# Nanobody mutations against a Mucilaginibacter receiver domain

The target is a response regulator receiver domain-containing protein from Mucilaginibacter.

Target sequence: MDQKNITSNILVIDDGEIDNIIFEKVVKRVMSNSNIDACYDAKSAIDKLMHISNTAPHLFPDYIFLDLTMPVMDGWDFLDEFRRLNIDPLKQSKIYLLSSSISIKDINRSRMNPLVFDFISKPMNRQKAEAIFEVS

Starting nanobody, numbered sequentially: QVQLVESGGGLVQAGGSLRLSCAASGSISNILAMGWYRQAPGKQRELVATIFSTGKTKYADSVKGRFTISRDNAKNTVYLQMNSLKPEDTAVYYCRHRVRLRGRLGSYWGQGTQVTVSS

Structure prediction before any mutation:
């Protein structure tokens, strides 16, 4: 009885428009009391997070879902920049990696990165969202 | 359900002082931060002050030196001492407790209390 009136902020970072639409629809059905925002590249996501930290900190995400495969600056580059800029010094965000394919190399790399909470295969679906957000 | 309740708002003349408090109606474990936000008509909600579980504080530039955030850990209560108030401080002030609850991250928000500073 203690969790239904909390508000959660969610950011998805994925260059795929369809993947972002699916994500938003699926997650909103599971987490109806959430604010879901999307970025379509890693650079704009970094800029947005820096801006939010300074001007609208109530919007700073509780959850970040980060696609590994993006042009110019991939998901691994995002994580390096996120750490280097000390964007979340209190480690308040849970960062999930998203991938269309499962690679043992990527799984092992994610487990060694202290910023990464878990690795999730695409597409997002109801069962995955329920597990991630512990809805029951 | 936990509810946050703000008190201490009201009408005050410029240069005056107010002290806001925010108390929870129930027990809250795993509080990560407590803070105050404000929203003036037609503007987006902005941070005023936050106090983290580590004790570190952060203030908006517009209130530094005039406002002081503090907390009572035993009661999960957060306070905002507002001195040298200006008409531009007029807003609804909202309390926030950022929490981790059974793995889920999120915030409790208060309903808001009006602060009006007249010249």
């Amino acid at each position: 009885m203690d969790q239904k009136n909390i508000t959660s902020n969610i950011l998805v970072i994925d260059d795929g428009e369809i993947d972002n639409i699916i994500f938003e629809k699926v997650v909103k059905r599971v987490m109806s009391n959430s604010n879901i925002d999307a970025c379509y590249d890693a650079k704009s996501a970094i800029d947005k997070l820096m801006h939010i930290s300074n001007t609208a900190p109530h919007l700073f995400p509780d959850y970040i879902f980060l696609d590994l495969t993006m042009p110019v600056m991939d998901g691994w580059d995002f994580l390096d920049e996120f750490r280097r800029l000390n964007i979340d010094p209190l480690k308040q965000s849970k960062i999930y990696l998203l991938s269309s394919s499962i690679s043992i190399k990527d799984i092992n790399r994610s487990r060694m990165n202290p910023l990464v909470f878990d690795f999730i295969s695409k597409p997002m679906n109801r069962q995955k969202a329920e597990a991630i957000f512990e809805v029951s | 359900q936990v509810q946050l309740v703000e008190s201490g708002g009201g009408l005050v003349q410029a240069g005056g002082s107010l002290r806001l408090s925010c108390a929870a109606s129930g027990s809250i474990s795993n509080i990560l931060a407590m803070g105050w936000y404000r929203q003036a008509p037609g503007k987006q909600r902005e941070l005023v002050a936050t106090i983290f579980s580590t004790g570190k504080t952060k203030y908006a530039d517009s209130v530094k030196g005039r406002f002081t955030i503090s907390r009572d850990n035993a009661k999960n209560t957060v306070y905002l001492q507002m001195n040298s108030l200006k008409p531009e401080d007029t807003a609804v002030y909202y309390c926030r407790h950022r929490v981790r609850l059974r793995g889920r991250l999120g915030s409790y928000w208060g309903q808001g209390t009006q602060v009006t500073v007249s010249s």

All structures and binding effects here are model predictions, not experimental findings.

## L105P

Here L105P, in CDR3, is examined. Predicted binding is diminished. Proline restricts the backbone and removes its NH, but neither this candidate nor the start docks convincingly, so contacts cannot explain the loss.

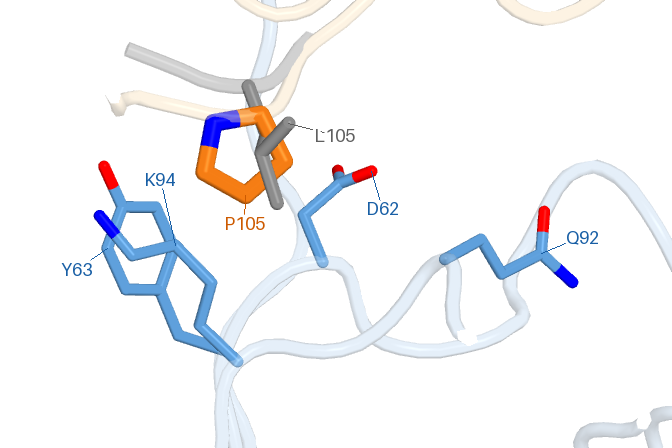
L105P with target D62, Y63, Q92 and K94; old side chains are gray, new ones orange and target residues blue. Dashes in these pictures mark polar contacts in a single prediction; some don't hold up in repeat predictions, and the text doesn't count them.

## G106Y/S107L

Quick pass on G106Y/S107L: it seems to hurt predicted binding. Two small CDR3 residues become bulky, and there is still no reliable pose to interpret.

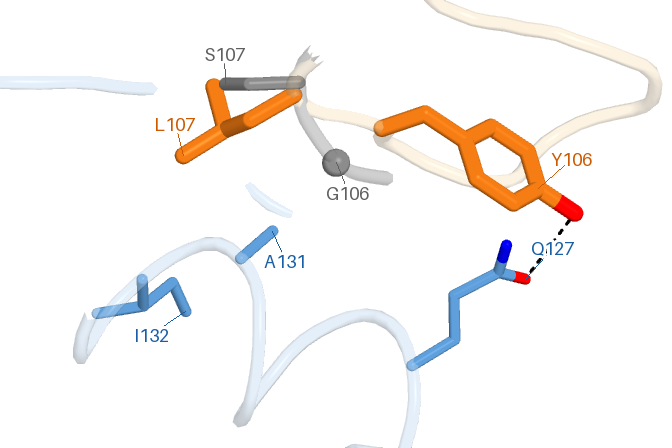
G106Y/S107L with target Q127, A131 and I132, the old binder overlaid on the new pose.

## R102K/L105Y

Against the baseline, R102K/L105Y likely wins on modelled binding. A defined pose appears. Binder Y105 lies against target D62, Y63, Q92 and K94, and its backbone hydrogen-bonds to target S8 and Y63. Binder K102 only grazes target E134. A polar aromatic ring plausibly suits this mixed surface, though the mutations arrive together. This becomes the baseline.

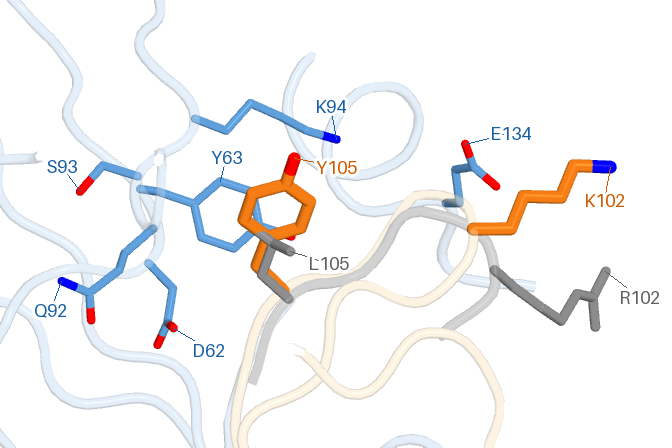
R102K/L105Y with target D62, Y63, Q92, K94 and E134.

## R104M/Y105F/S107T

Here R104M/Y105F/S107T is examined. Predicted binding is greatly diminished, and the pose becomes unreliable. In the baseline, binder R104 rests on target Q3, I6 and M31, and binder S107 shares a backbone hydrogen bond with target T7. The lost charge, lost tyrosine hydroxyl or added branching could each contribute.

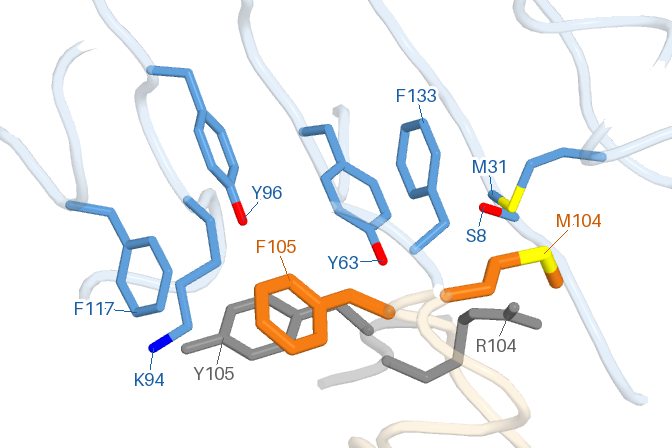
R104M and Y105F with target S8, M31, Y63, K94 and F133.

## Y105L/Y108P

Quick pass on Y105L/Y108P: it seems to hurt predicted binding badly. No dependable pose remains. CDR3 loses two rings, including Y108, which sits against target N5 and I6. Proline may also distort the neighboring backbone pairing with target T7.

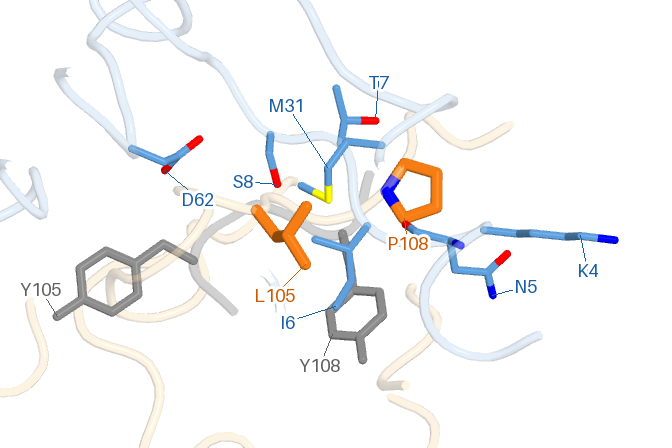
Y105L/Y108P with target N5, I6, T7, S8 and D62, overlaid on the baseline pose.

## R96N

Against the baseline, R96N likely wins on modelled binding by a wide margin. Binder R96, at the base of CDR3, touches target H58 and hydrogen-bonds to its backbone, whereas asparagine makes no steady contact.

The gains are elsewhere. Binder R100 forms a salt bridge with target D62 and a hydrogen bond to the target Q92 backbone, while binder K58 bonds to the target N54 backbone. The shorter side chain may let the binder settle better. R96N is carried forward.

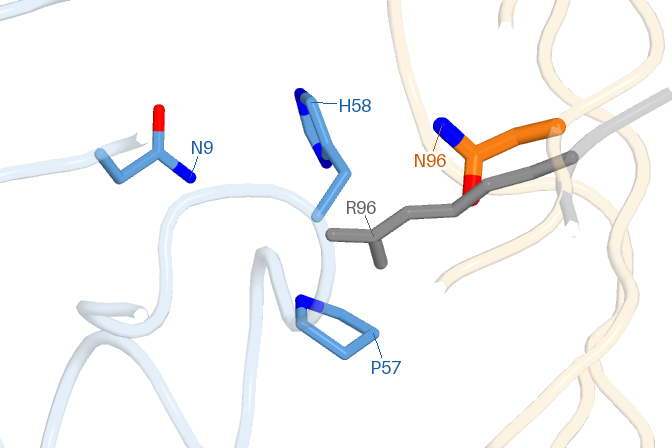
R96N with target N9, P57 and H58.

## M34S/F52T/G103Y

Here M34S/F52T/G103Y is examined. Predicted binding is enhanced. Binder position 34, in CDR1, has no steady contact before or after, and T52, in CDR2, keeps phenylalanine's contact with target L90. In CDR3, G103 only brushes target Y63, F133 and E134, whereas tyrosine rests against E134. That added surface may help, but no mutation is isolated. All three join the baseline.

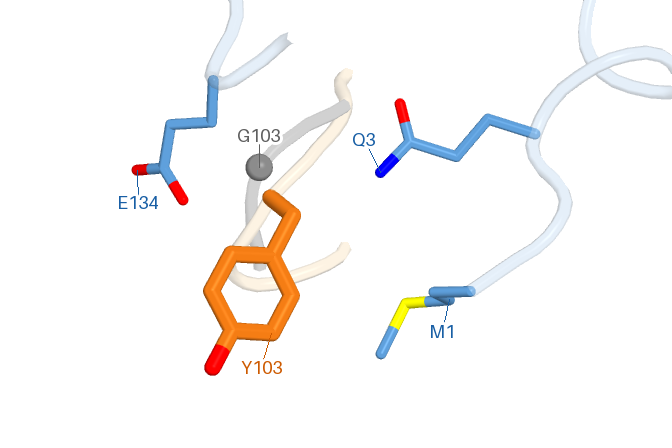
G103Y with target M1, Q3 and E134.

## R98L/R104D/Y105E

Quick pass on R98L/R104D/Y105E: it seems to hurt predicted binding severely, leaving no credible pose. Leucine cannot replace binder R98's salt bridge with target D62 or its hydrogen bonds to target Q92 and the F60 backbone. The two new acids also make CDR3 less positive, probably a poor match for target D62.

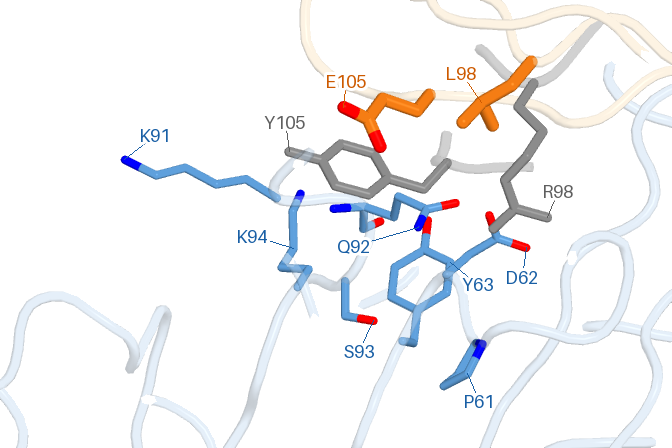
R98L and Y105E with target D62, Y63, Q92 and K94, overlaid on the baseline pose.

## V99I/Y103R/Y108V

Against the baseline, V99I/Y103R/Y108V likely loses on modelled binding. Binder R103 adds a salt bridge with target E134, but V108 barely reaches target N5 and I6, and I99 loses valine's faint contact with I6. Binder Y37 also leaves target P57, and binder R104 loses its bond to the target F133 backbone. The new charge pair apparently cannot offset these losses.

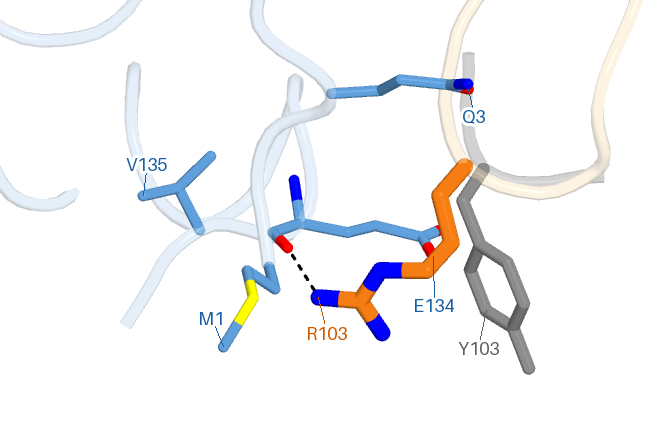
Y103R with target M1, Q3, E134 and V135.

## R104D

Here R104D is examined alone. Predicted binding is sharply diminished, with no trustworthy pose. Binder R104 spans target Q3, I6 and M31, hydrogen-bonding to Q3 and the F133 backbone. Aspartate is short, oppositely charged and has no side-chain donor, so it probably can do neither job.

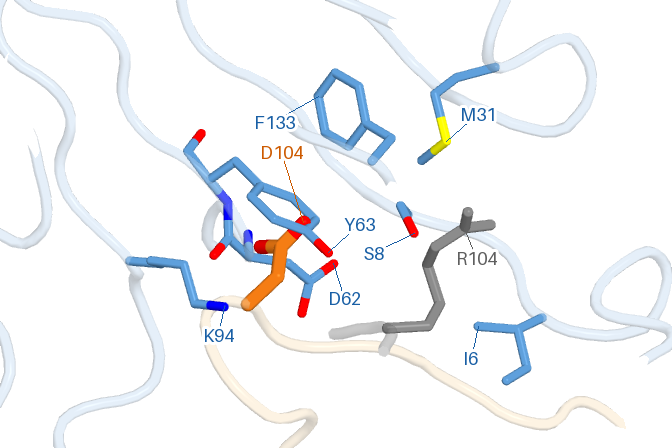
R104D with target I6, M31, D62 and F133, overlaid on the baseline pose.

## N96F

Quick pass on N96F: it seems to hurt predicted binding a great deal. Phenylalanine presses on target H58, which asparagine only grazes, and binder L47 and R98 gain contacts there too. However, binder Y37 loses target P57 and its bond to the H58 backbone, and binder L32 leaves target L90. As with arginine, bulk here may disturb the wider fit.

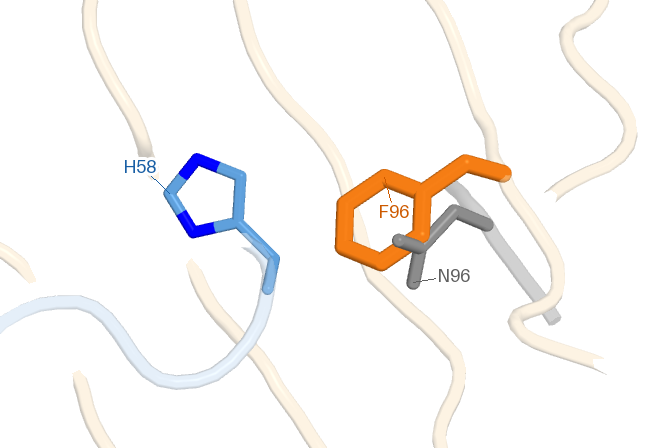
N96F with target H58.

## L101I/S107D/Y108F

Against the baseline, L101I/S107D/Y108F likely loses heavily on modelled binding. The pose becomes uncertain. Binder L101 only skims target I6, while S107 and Y108 hold the target's N5–T7 stretch. An acid at the backbone pairing may be unwelcome, but branching at 101 or the missing hydroxyl at 108 could also matter.

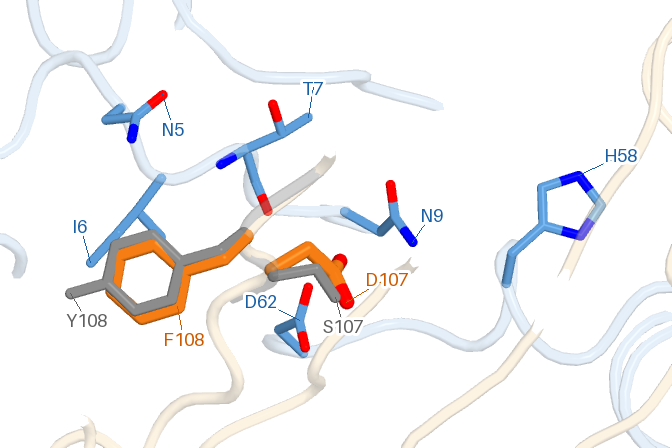
S107D and Y108F with target N5, I6, T7 and D62, overlaid on the baseline pose.

## K102R

Here the reversion K102R is examined. Predicted binding is essentially unaffected, and the baseline keeps lysine. Binder K102 has no steady contact, arginine just brushes target K94, and binder Q1 gains contact with target D2. This tolerance suggests that L105Y drives the earlier R102K/L105Y gain.

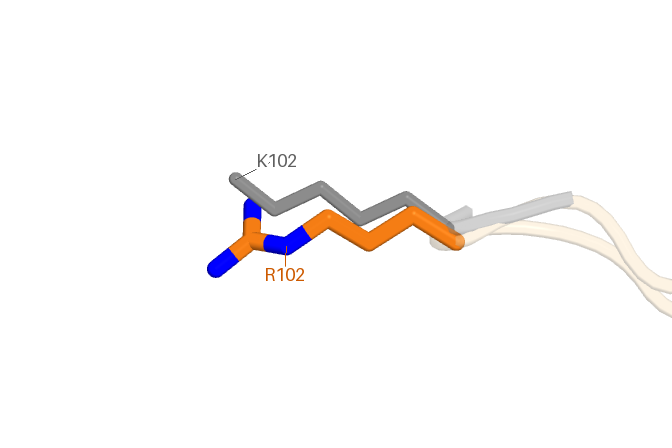
K102R, with no target residue close enough to draw.

## K58Y

Quick pass on K58Y: it seems very damaging to predicted binding. In CDR2, K58 lies along target N54 and hydrogen-bonds to the target S53 backbone, while tyrosine makes no lasting contact. Binder L32 and Y37 also lose target L90 and P57, respectively. A flexible amine probably suits the carbonyls near this helix end better than a rigid ring.

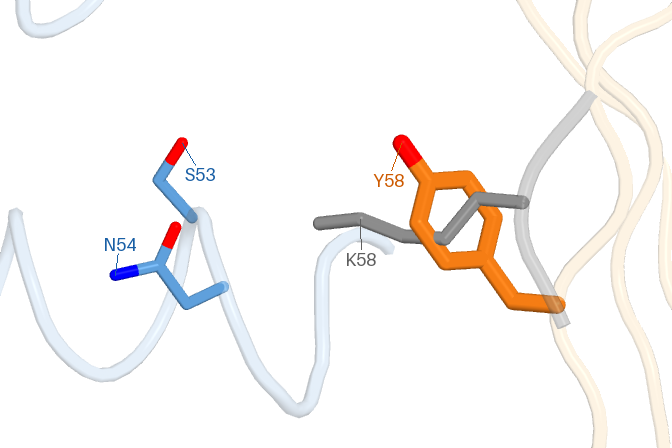
K58Y with target S53 and N54.

## Y105E/Y108L

Against the baseline, Y105E/Y108L likely loses on modelled binding by a large margin. Binder E105 keeps the backbone hydrogen bonds and adds a salt bridge with target K94, but loses contact with target D62, perhaps through repulsion. Binder L108 still covers target N5 and I6 and adds Q3. Elsewhere, binder L32 leaves target L90, and binder R98 loses its bond to target Q92. Either mutation could be responsible.

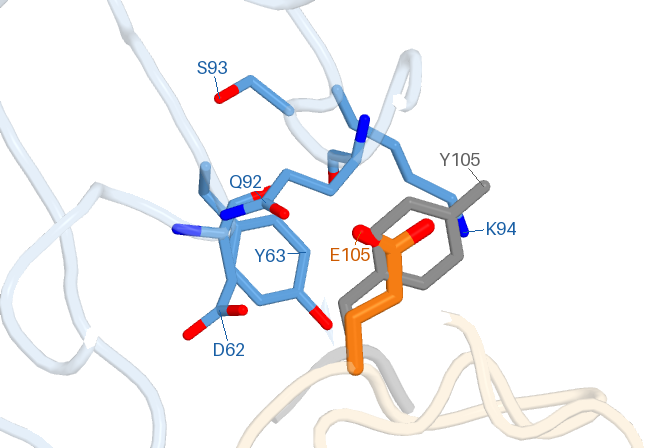
Y105E with target D62, Y63, Q92 and K94.

## K58N/Y105K

Here K58N/Y105K is examined. Predicted binding is strongly diminished. Binder N58 loses target S53 and N54, probably for lack of reach. Binder K105 keeps the backbone bonds but, like glutamate, loses target D62, which hints that the ring's shape matters more than charge. Binder L32 again leaves target L90.

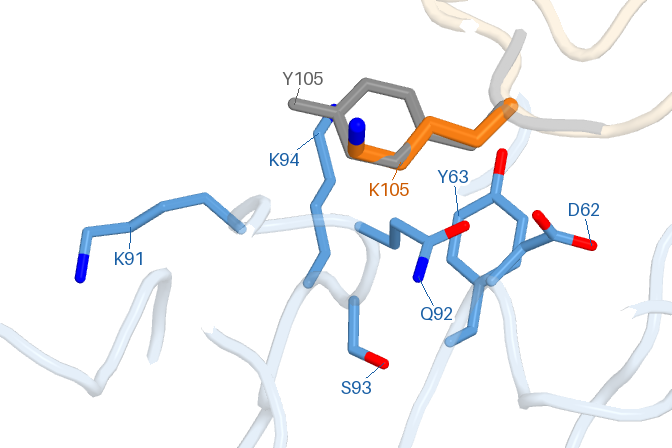
Y105K with target D62, Y63, Q92 and K94.

## R98S

Quick pass on R98S: it seems to hurt predicted binding drastically, and no convincing pose survives. Serine is uncharged and presumably too short to replace arginine's links to target F60, D62 and Q92. This single mutation supports R98 as an anchor.

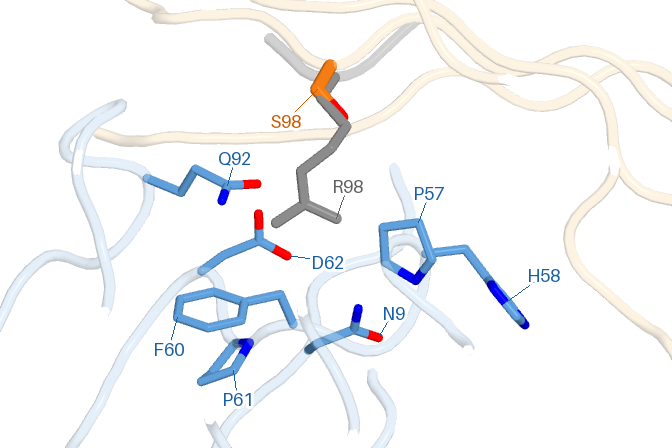
R98S with target F60, P61, D62 and Q92, overlaid on the baseline pose.

## The best design

The best design carries M34S/F52T/R96N/R102K/G103Y/L105Y. It has a confidently modelled interface and far better predicted binding than the start.

Final sequence: QVQLVESGGGLVQAGGSLRLSCAASGSISNILASGWYRQAPGKQRELVATITSTGKTKYADSVKGRFTISRDNAKNTVYLQMNSLKPEDTAVYYCNHRVRLKYRYGSYWGQGTQVTVSS

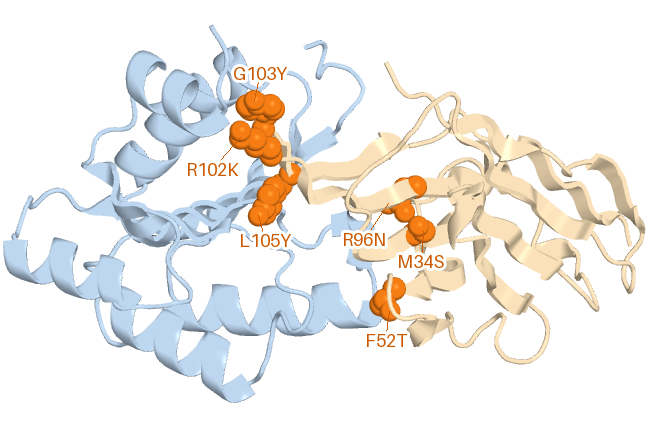
The final complex, with the target pale blue, the binder pale orange and mutated side chains as orange spheres.

## What this target wants

The predictions favor long, positive hydrogen-bond donors on the binder: R98 and R100 at target D62 and Q92, R104 reaching target Q3 and the F133 backbone, and K58 at target S53 and N54. Single mutations support R98, R104 and K58, while R100 is untested.

They also favor binder tyrosines at 105, against target D62, Y63 and K94, at 108, against target N5 and I6, and at 103, against target E134, although none is tested alone. Binder S107 supplies backbone pairing with target T7. Position 96 does best with the small, polar asparagine, and 102 accepts lysine or arginine.

The predictions argue against bulk at binder 96, shortening the basic anchors and adding acids at binder 104, 105 or 107. A new salt bridge is not enough when other contacts slip, and weaker candidates repeatedly lose binder L32 on target L90 or binder Y37 on target P57.